How does a binder grip a surface where oily side chains sit beside negatively charged glutamates? Covering the oily groups is generally favorable, but burying a charge costs energy unless a polar partner replaces the lost water. This site on a bilaterian palmitoyl-protein hydrolase poses that problem to a nanobody.

Target sequence: MCFYIYIFSPFSIDKISKVTSPVLVIHGTEDEVIDFSHGLALYERCQRPVEPLWVEGAGHNDVELYGQYLERLKQFVAHEIVNL

Starting nanobody: QVQLQESGGGLVQAGGSLRLSCAASGSISSKDYMGWYRQAPGKQRELLASIVGSKYTNYADSVKDRFTISRDNAKNTVYLQINSLKPEDTAVYYCNSRIHRIFWGAEDYWGQGTQVTVSS

Here is the predicted structure of the unmutated complex.
């Protein structure tokens, strides 16, 4: 069973190290609600990180408005379908 | 395919400073993750600081007011400025890079480390 984590909310740093499924971290570089350093902290603690998406210029609530966001989600989902 | 070489360690008195360098060679991008860790005898390796790109950083709470990570992408070199050193900062300091050649995989590379010894 694959477990997907998509981050633009405050997920616990302590819990991420116990996740055994692939993890995609997405974070806007101009996030004023949850500082970008939190996304980086989650990414570096993942057991099985996929390539993260650092959305240059994006704030907390506008990450999903970037074309990169949808394309990365499609890529991640397509990979998981192939491996089911 | 990536080699990391740390330098700049040595013996320093408490309160002193050092600038550690990590030169990277091989297939590495300016966007790739670079991190500094340390390991003291009998302890687990701990993350100190990390950087992606030229300016997006994270620091361990224990060091964030004393250590500064920076990156010179033209030289493929990452630095760690370590100030106000204490005897408890004595450790081997390691550079790490994490690379995604394909989006679902990660490759971690480690240097051999540089010794920092802080005397009182």
């Amino acid at each position: 069973m694959c477990f997907y984590i998509y981050i633009f909310s405050p997920f616990s740093i302590d819990k991420i190290s116990k996740v055994t499924s692939p993890v995609l971290v997405i974070h806007g570089t101009e996030d004023e609600v949850i500082d970008f350093s939190h996304g980086l902290a989650l990414y570096e603690r993942c057991q099985r990180p996929v390539e993260p998406l650092w959305v240059e210029g994006a704030g907390h609530n506008d990450v999903e408005l970037y074309g990169q966001y949808l394309e990365r989600l499609k890529q991640f989902v397509a990979h998981e379908i192939v491996n089911l | 395919q990536v080699q990391l070489q740390e330098s700049g360690g040595g013996l320093v008195q408490a309160g002193g400073s050092l600038r550690l360098s990590c030169a990277a060679s091989g297939s590495i991008s300016s966007k790739d993750y670079m991190g500094w860790y340390r390991q003291a005898p009998g302890k687990q390796r701990e993350l100190l600081a990390s950087i992606v790109g030229s300016k997006y950083t994270n620091y361990a709470d224990s060091v964030k007011d004393r250590f500064t990570i920076s990156r010179d992408n033209a030289k493929n070199t990452v630095y760690l400025q370590i100030n106000s050193l204490k005897p408890e900062d004595t450790a081997v300091y390691y550079c790490n890079s994490r690379i995604h050649r394909i989006f679902w995989g990660a490759e971690d590379y480690w240097g051999q480390g540089t010794q920092v010894t802080v005397s009182s």

All structures and outcomes here are computed, not measured. Numbering is sequential along each chain, with no antibody scheme. Each candidate makes substitutions in the reference, the best binder so far, initially the starting nanobody.

Were the binder to carry Asn58Arg, His100Phe and Phe103Tyr, how would it fare?

Prediction: Likely worse than the reference. Arg58 forms a salt bridge with target Glu44, and Tyr103 bonds to the target's Gln75 backbone. However, Phe100 in CDR3 loses histidine's hydrogen bonds to target Tyr43 and Glu51, and binder Arg98 loses two backbone partners, which may outweigh the gains.

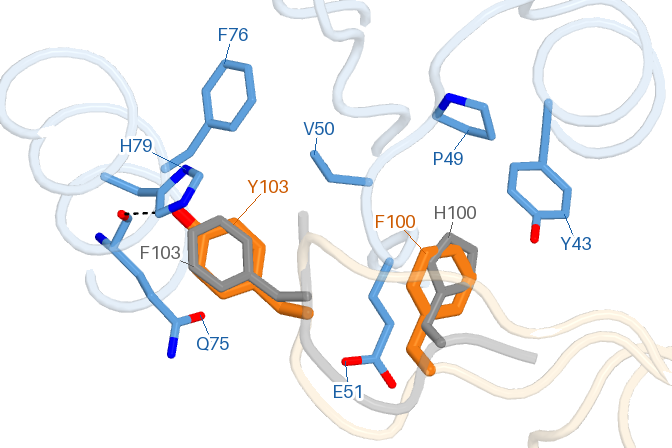
His100Phe and Phe103Tyr near target Tyr43 and Gln75, with old side chains gray, new ones orange and target residues blue. Here and below, any dashes link polar atoms that lie close in one sampled model; the text counts only contacts that most of the models share.

What is the effect of Ser50Glu, Phe103Leu and Trp104Arg on binding?

Prediction: Strongly negative. No reliable bound arrangement emerges. Binder Ser50 hydrogen-bonds to target Glu44 in the reference, so a glutamate there may be repelled, while both aromatic rings against target His79 are removed.

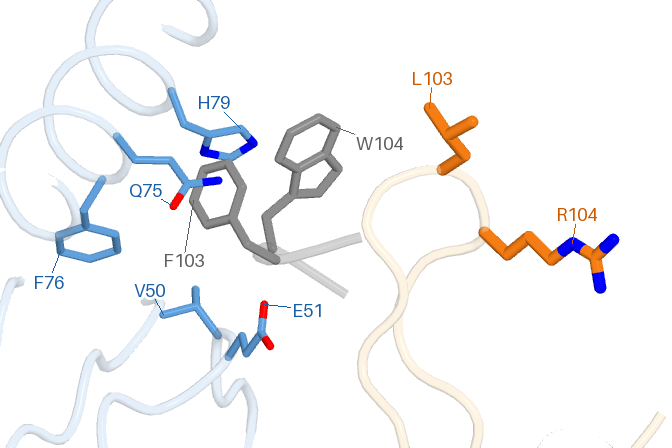
Phe103Leu and Trp104Arg overlaid on the reference pose, near target Phe76 and His79.

If I introduce Tyr33Leu, Phe103Tyr and Trp104Gly, does binding go down?

Prediction: Yes, it drops sharply. Leu33 in CDR1 keeps tyrosine's packing partners but cannot hydrogen-bond to target Glu44. Position 103 loses its backbone pairing with target Glu51, and Gly104 gives up contact with target His79.

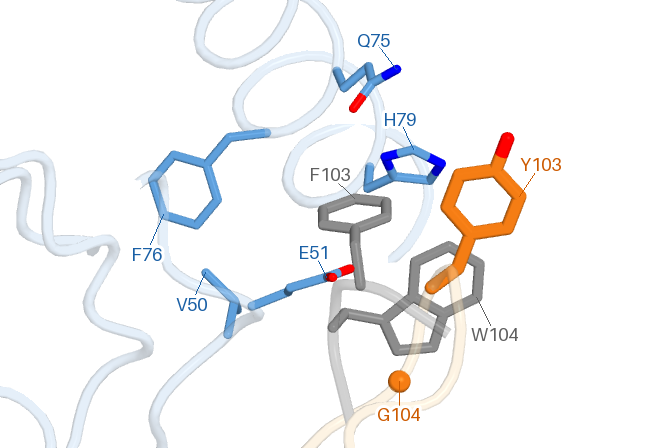
Phe103Tyr and Trp104Gly near target Glu51 and His79.

How would a candidate with Tyr33Asp, His100Tyr and Ala106Ser compare?

Prediction: Likely far worse than the reference. Its placement is uncertain. Aspartate plausibly puts negative charge beside target Glu44 while removing the ring that covers target Leu40 and Tyr43.

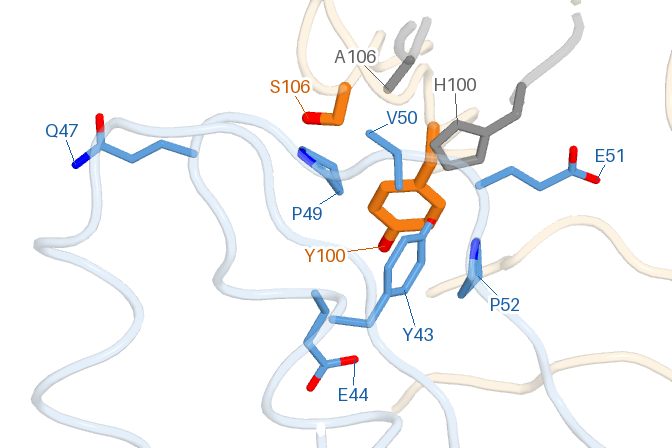
His100Tyr and Ala106Ser overlaid on the reference pose, near target Tyr43 and Pro49.

What effect do Tyr56Leu, Phe103Ile and Gly105Gln have on binding?

Prediction: Positive. Leu56 in CDR2 still rests against target Thr29 and Phe36, without tyrosine's bond to target Glu56. Ile103 keeps the backbone pairing with target Glu51 but leaves the nearby helix, where binder Trp104 now reaches target Gln75. Gln105, like glycine, only grazes target Pro49. These contacts do not clearly explain the gain. All three substitutions enter the reference.

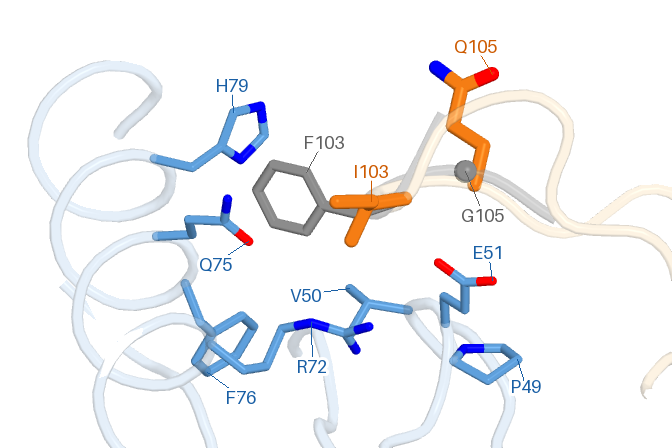
Phe103Ile and Gly105Gln near target Pro49, Glu51 and Gln75.

So if I add Tyr33Trp, Ile51Phe and His100Arg, does binding fall?

Prediction: Yes, steeply. The complex cannot be modelled with confidence. Larger residues at binder positions 33 and 100 may not fit around target Tyr43, which both original side chains touch.

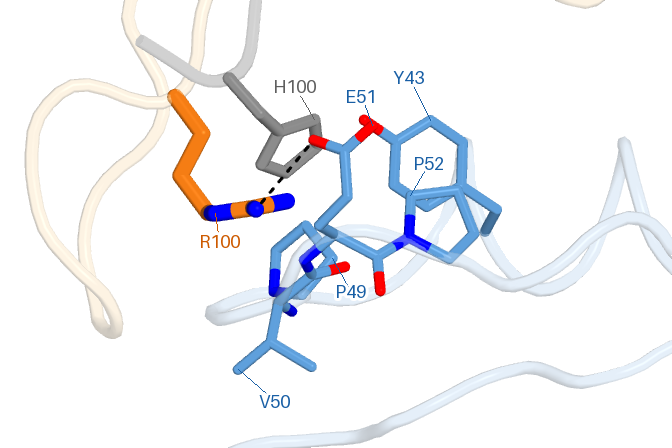
His100Arg near target Tyr43 and Glu51.

Were the binder to carry Val52Tyr, Asn58Arg and Trp104Gly, how would it do?

Prediction: Likely worse than the reference. Tyr52 reaches beyond target Leu40 to Tyr43, Pro52 and Trp54, and Arg58 pairs with target Glu44. Yet tryptophan's packing against target Gln75, Phe76 and His79 disappears, as does binder Ile103's backbone bond, and these losses apparently matter more.

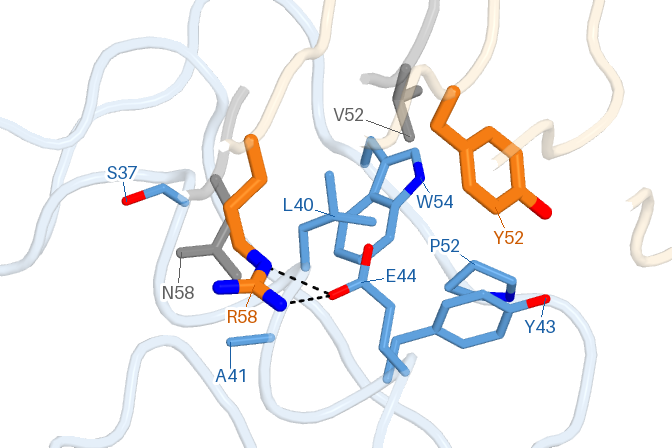
Asn58Arg and Val52Tyr near target Leu40, Glu44 and Trp54.

What is the effect of Ile51Leu, Val52Leu and Ile103Met?

Prediction: Strongly negative. Binder position 51 stays off the interface, Leu52 adds contact with target Phe36 and Trp54, and Met103 keeps the backbone bond while reaching target Arg72 and Gln75. The contacts leave this decline unexplained.

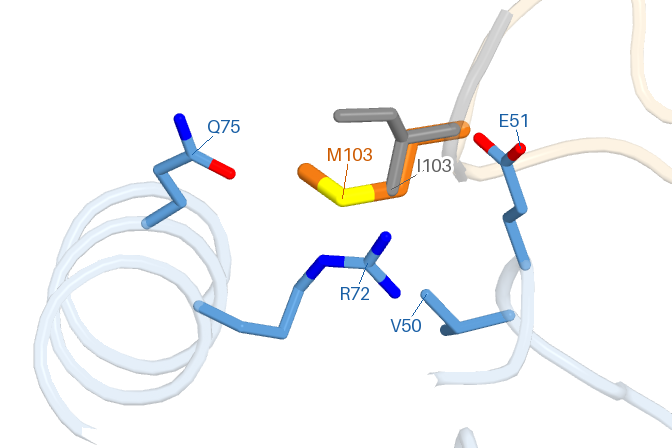
Ile103Met near target Glu51, Arg72 and Gln75.

If I introduce Leu56Tyr, Ile103Tyr and Trp104Gly, does binding weaken?

Prediction: Yes, it drops. Tyr56 gains hydrogen bonds to target Glu30 and Glu56, and Gly104 takes up backbone pairing with target Glu51. Losing the tryptophan against the target's Gln75 to His79 stretch may cost more than these bonds return.

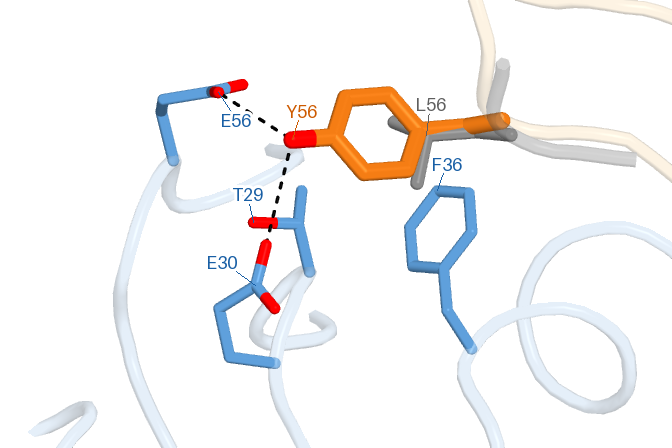
Leu56Tyr near target Glu30, Phe36 and Glu56.

How would the binder fare with Tyr33Leu, Asn58Arg and Trp104Gly?

Prediction: Likely far worse than the reference. Leu33 retains only target Tyr43 as a partner, Gly104 makes no lasting contact, and binder Ile103 loses its backbone bond. Arg58 forms a salt bridge with target Glu44 but also nears the like charge of target Arg45.

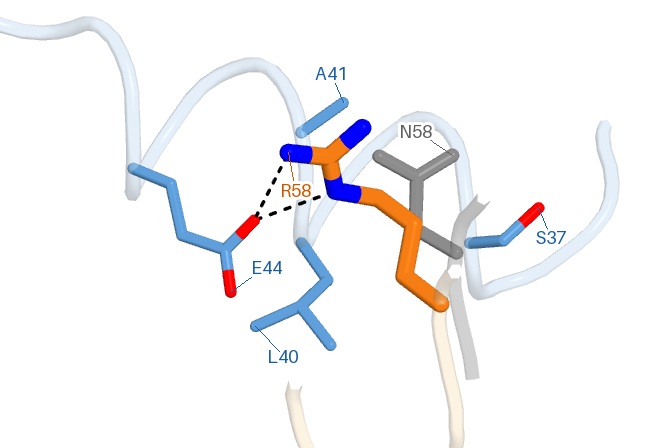
Asn58Arg near target Ser37, Leu40 and Glu44.

What effect do Thr57Ser, Asn58Phe and Arg98Tyr have on binding?

Prediction: Strongly negative. With no dependable structure, the cause is uncertain. Phenylalanine cannot reproduce binder Asn58's hydrogen bond to target Glu44, and tyrosine may miss binder Arg98's bond to the target's Tyr43 backbone.

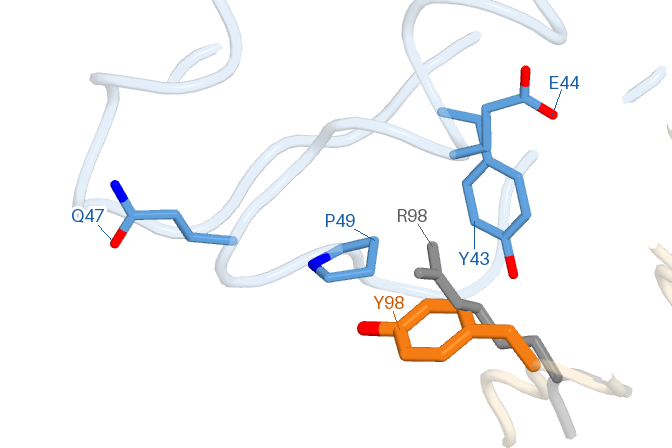
Arg98Tyr overlaid on the reference pose, near target Tyr43 and Pro49.

So if I make Ser50Gln, Leu56Asn and Ala106Val, does binding go down?

Prediction: Yes, by a lot. Target Glu44 loses hydrogen bonds from binder positions 33, 50 and 58, and Asn56 lets go of target Thr29. A new bond from binder Tyr37 to that glutamate, and Val106's closer packing against target Pro49, seem not to compensate.

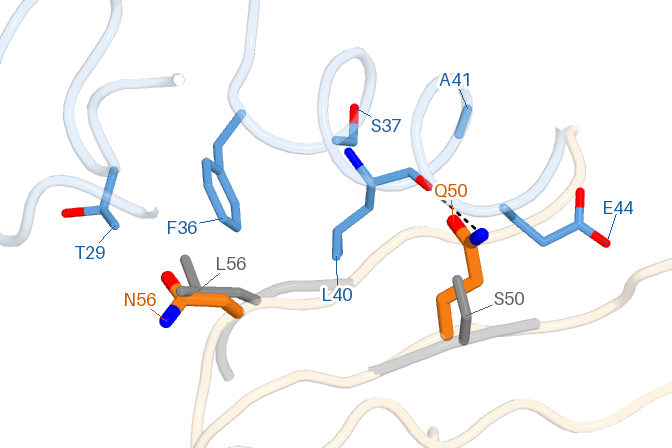
Leu56Asn and Ser50Gln near target Phe36, Leu40 and Glu44.

Were the binder to carry Tyr33His, Ser50Asp and Asn58Leu, how would it compare?

Prediction: Likely far worse than the reference. All three original residues hydrogen-bond to target Glu44, and no replacement does. His33 bonds to target Trp54 instead, while Asp50 sets a negative charge beside the glutamate, probably repelling it.

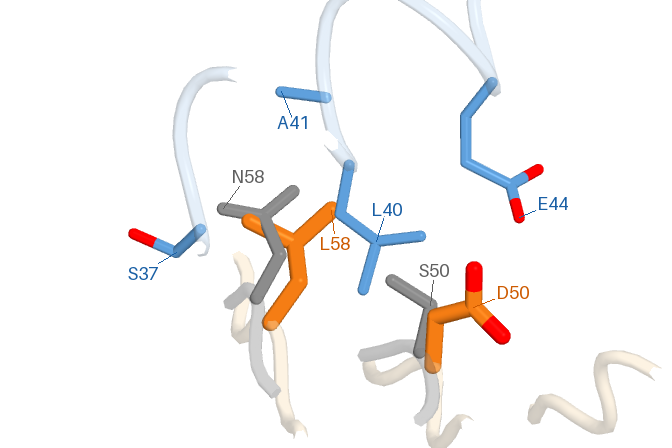
Asn58Leu and Ser50Asp near target Leu40 and Glu44.

What is the effect of Ser50Leu, Leu56Gln and Ile103Lys?

Prediction: Positive. Leu50 trades serine's hydrogen bond for packing against target Leu40 and Glu44. That glutamate also loses its bonds to binder Tyr33 and Asn58 but gains one from framework Tyr37. Gln56 touches only target Phe36. Lys103 keeps the backbone pairing with target Glu51 and adds a salt bridge to it, despite nearby target Arg72. The packing and charge pairing may together explain the gain, though neither is tested alone. This candidate becomes the reference.

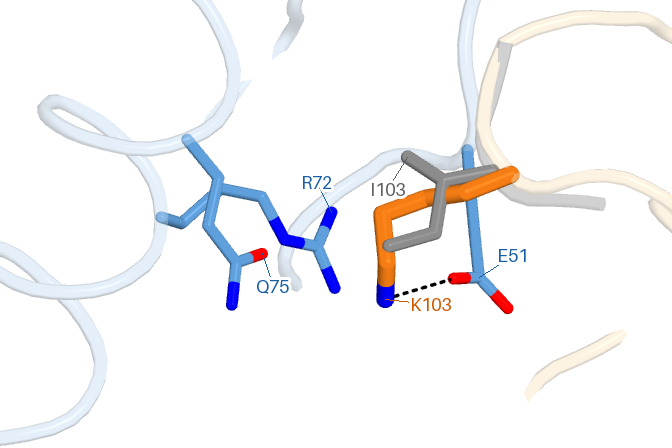
Ile103Lys near target Glu51 and Arg72.

If I introduce Gln56Trp, His100Lys and Gln105Tyr, does binding fall?

Prediction: Yes, sharply. No trustworthy placement is found. One possible reason is that flexible lysine cannot match the histidine ring's hydrogen bonds to target Tyr43 and the target's Glu51 backbone.

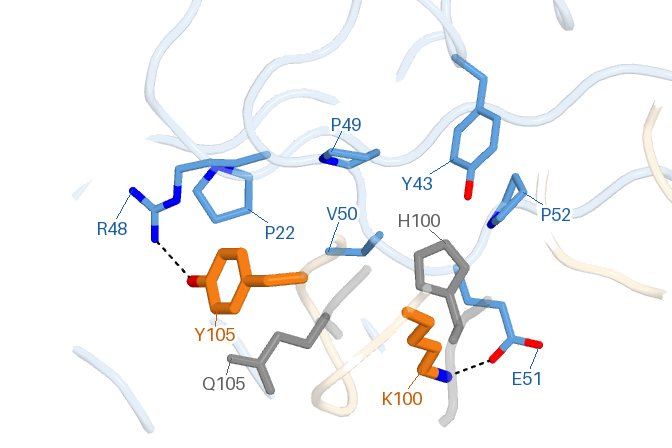
His100Lys and Gln105Tyr near target Tyr43, Pro49 and Glu51.

How would a candidate with Leu50Ser, Asn58Arg and His100Thr fare?

Prediction: Likely far worse than the reference. Target Glu44 exchanges its bond to binder Tyr37 for bonds to binder Tyr33, Ser50 and Arg58. Thr100 merely touches target Glu51, losing histidine's hydrogen bonds and its packing against target Tyr43 and Val50, a plausible source of the decline.

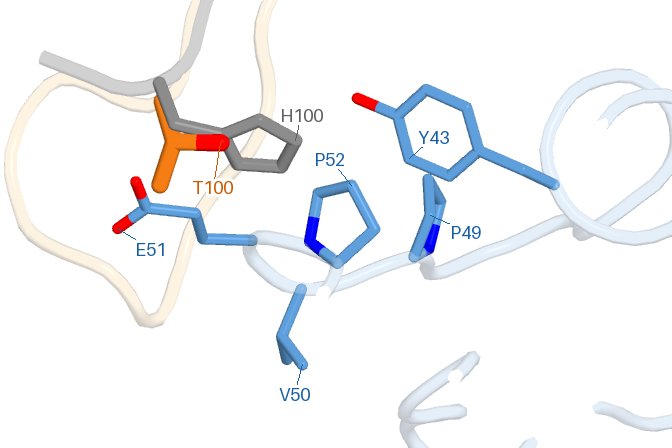
His100Thr near target Tyr43, Val50 and Glu51.

The best predicted design overall differs from the start by Ser50Leu, Tyr56Gln, Phe103Lys and Gly105Gln, and its interface is confidently modelled.

Final sequence: QVQLQESGGGLVQAGGSLRLSCAASGSISSKDYMGWYRQAPGKQRELLALIVGSKQTNYADSVKDRFTISRDNAKNTVYLQINSLKPEDTAVYYCNSRIHRIKWQAEDYWGQGTQVTVSS

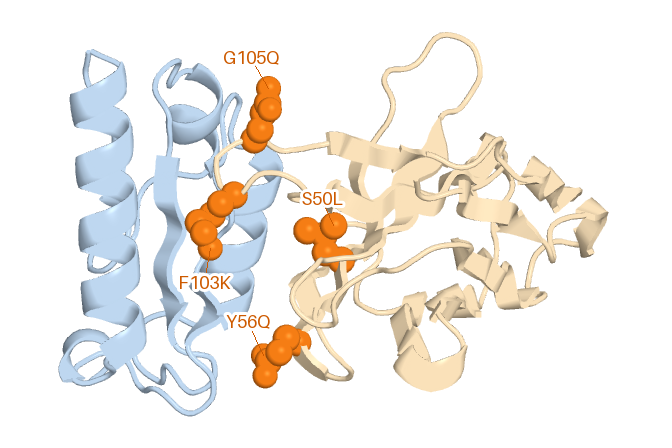
The final complex, with the target pale blue, the binder pale orange and side chains that differ from the start as orange spheres.

What does this target want from a binder?

Because substitutions come in groups, lessons about single positions are inferences. The predictions favor keeping binder Tyr33 over target Leu40, Tyr43 and Glu44, binder His100 bonded to target Tyr43 and Glu51, and binder Trp104 against the target helix bearing Phe76 and His79. They also favor the hydrogen-bond donors Asn58 and Arg98 on the binder. Every candidate replacing one of these five fares worse.

Target Glu44 appears to suit neutral donors, such as binder Tyr37, with Leu50 packed alongside. At binder position 103, the favored arrangement is a backbone bond to target Glu51 plus a lysine to pair with its charge. Binder position 56 accommodates leucine or glutamine against target Phe36.

The predictions argue against acids at binder positions 33 and 50, larger residues at 52, glycine at 104, and counting on an added salt bridge to repay contacts lost elsewhere.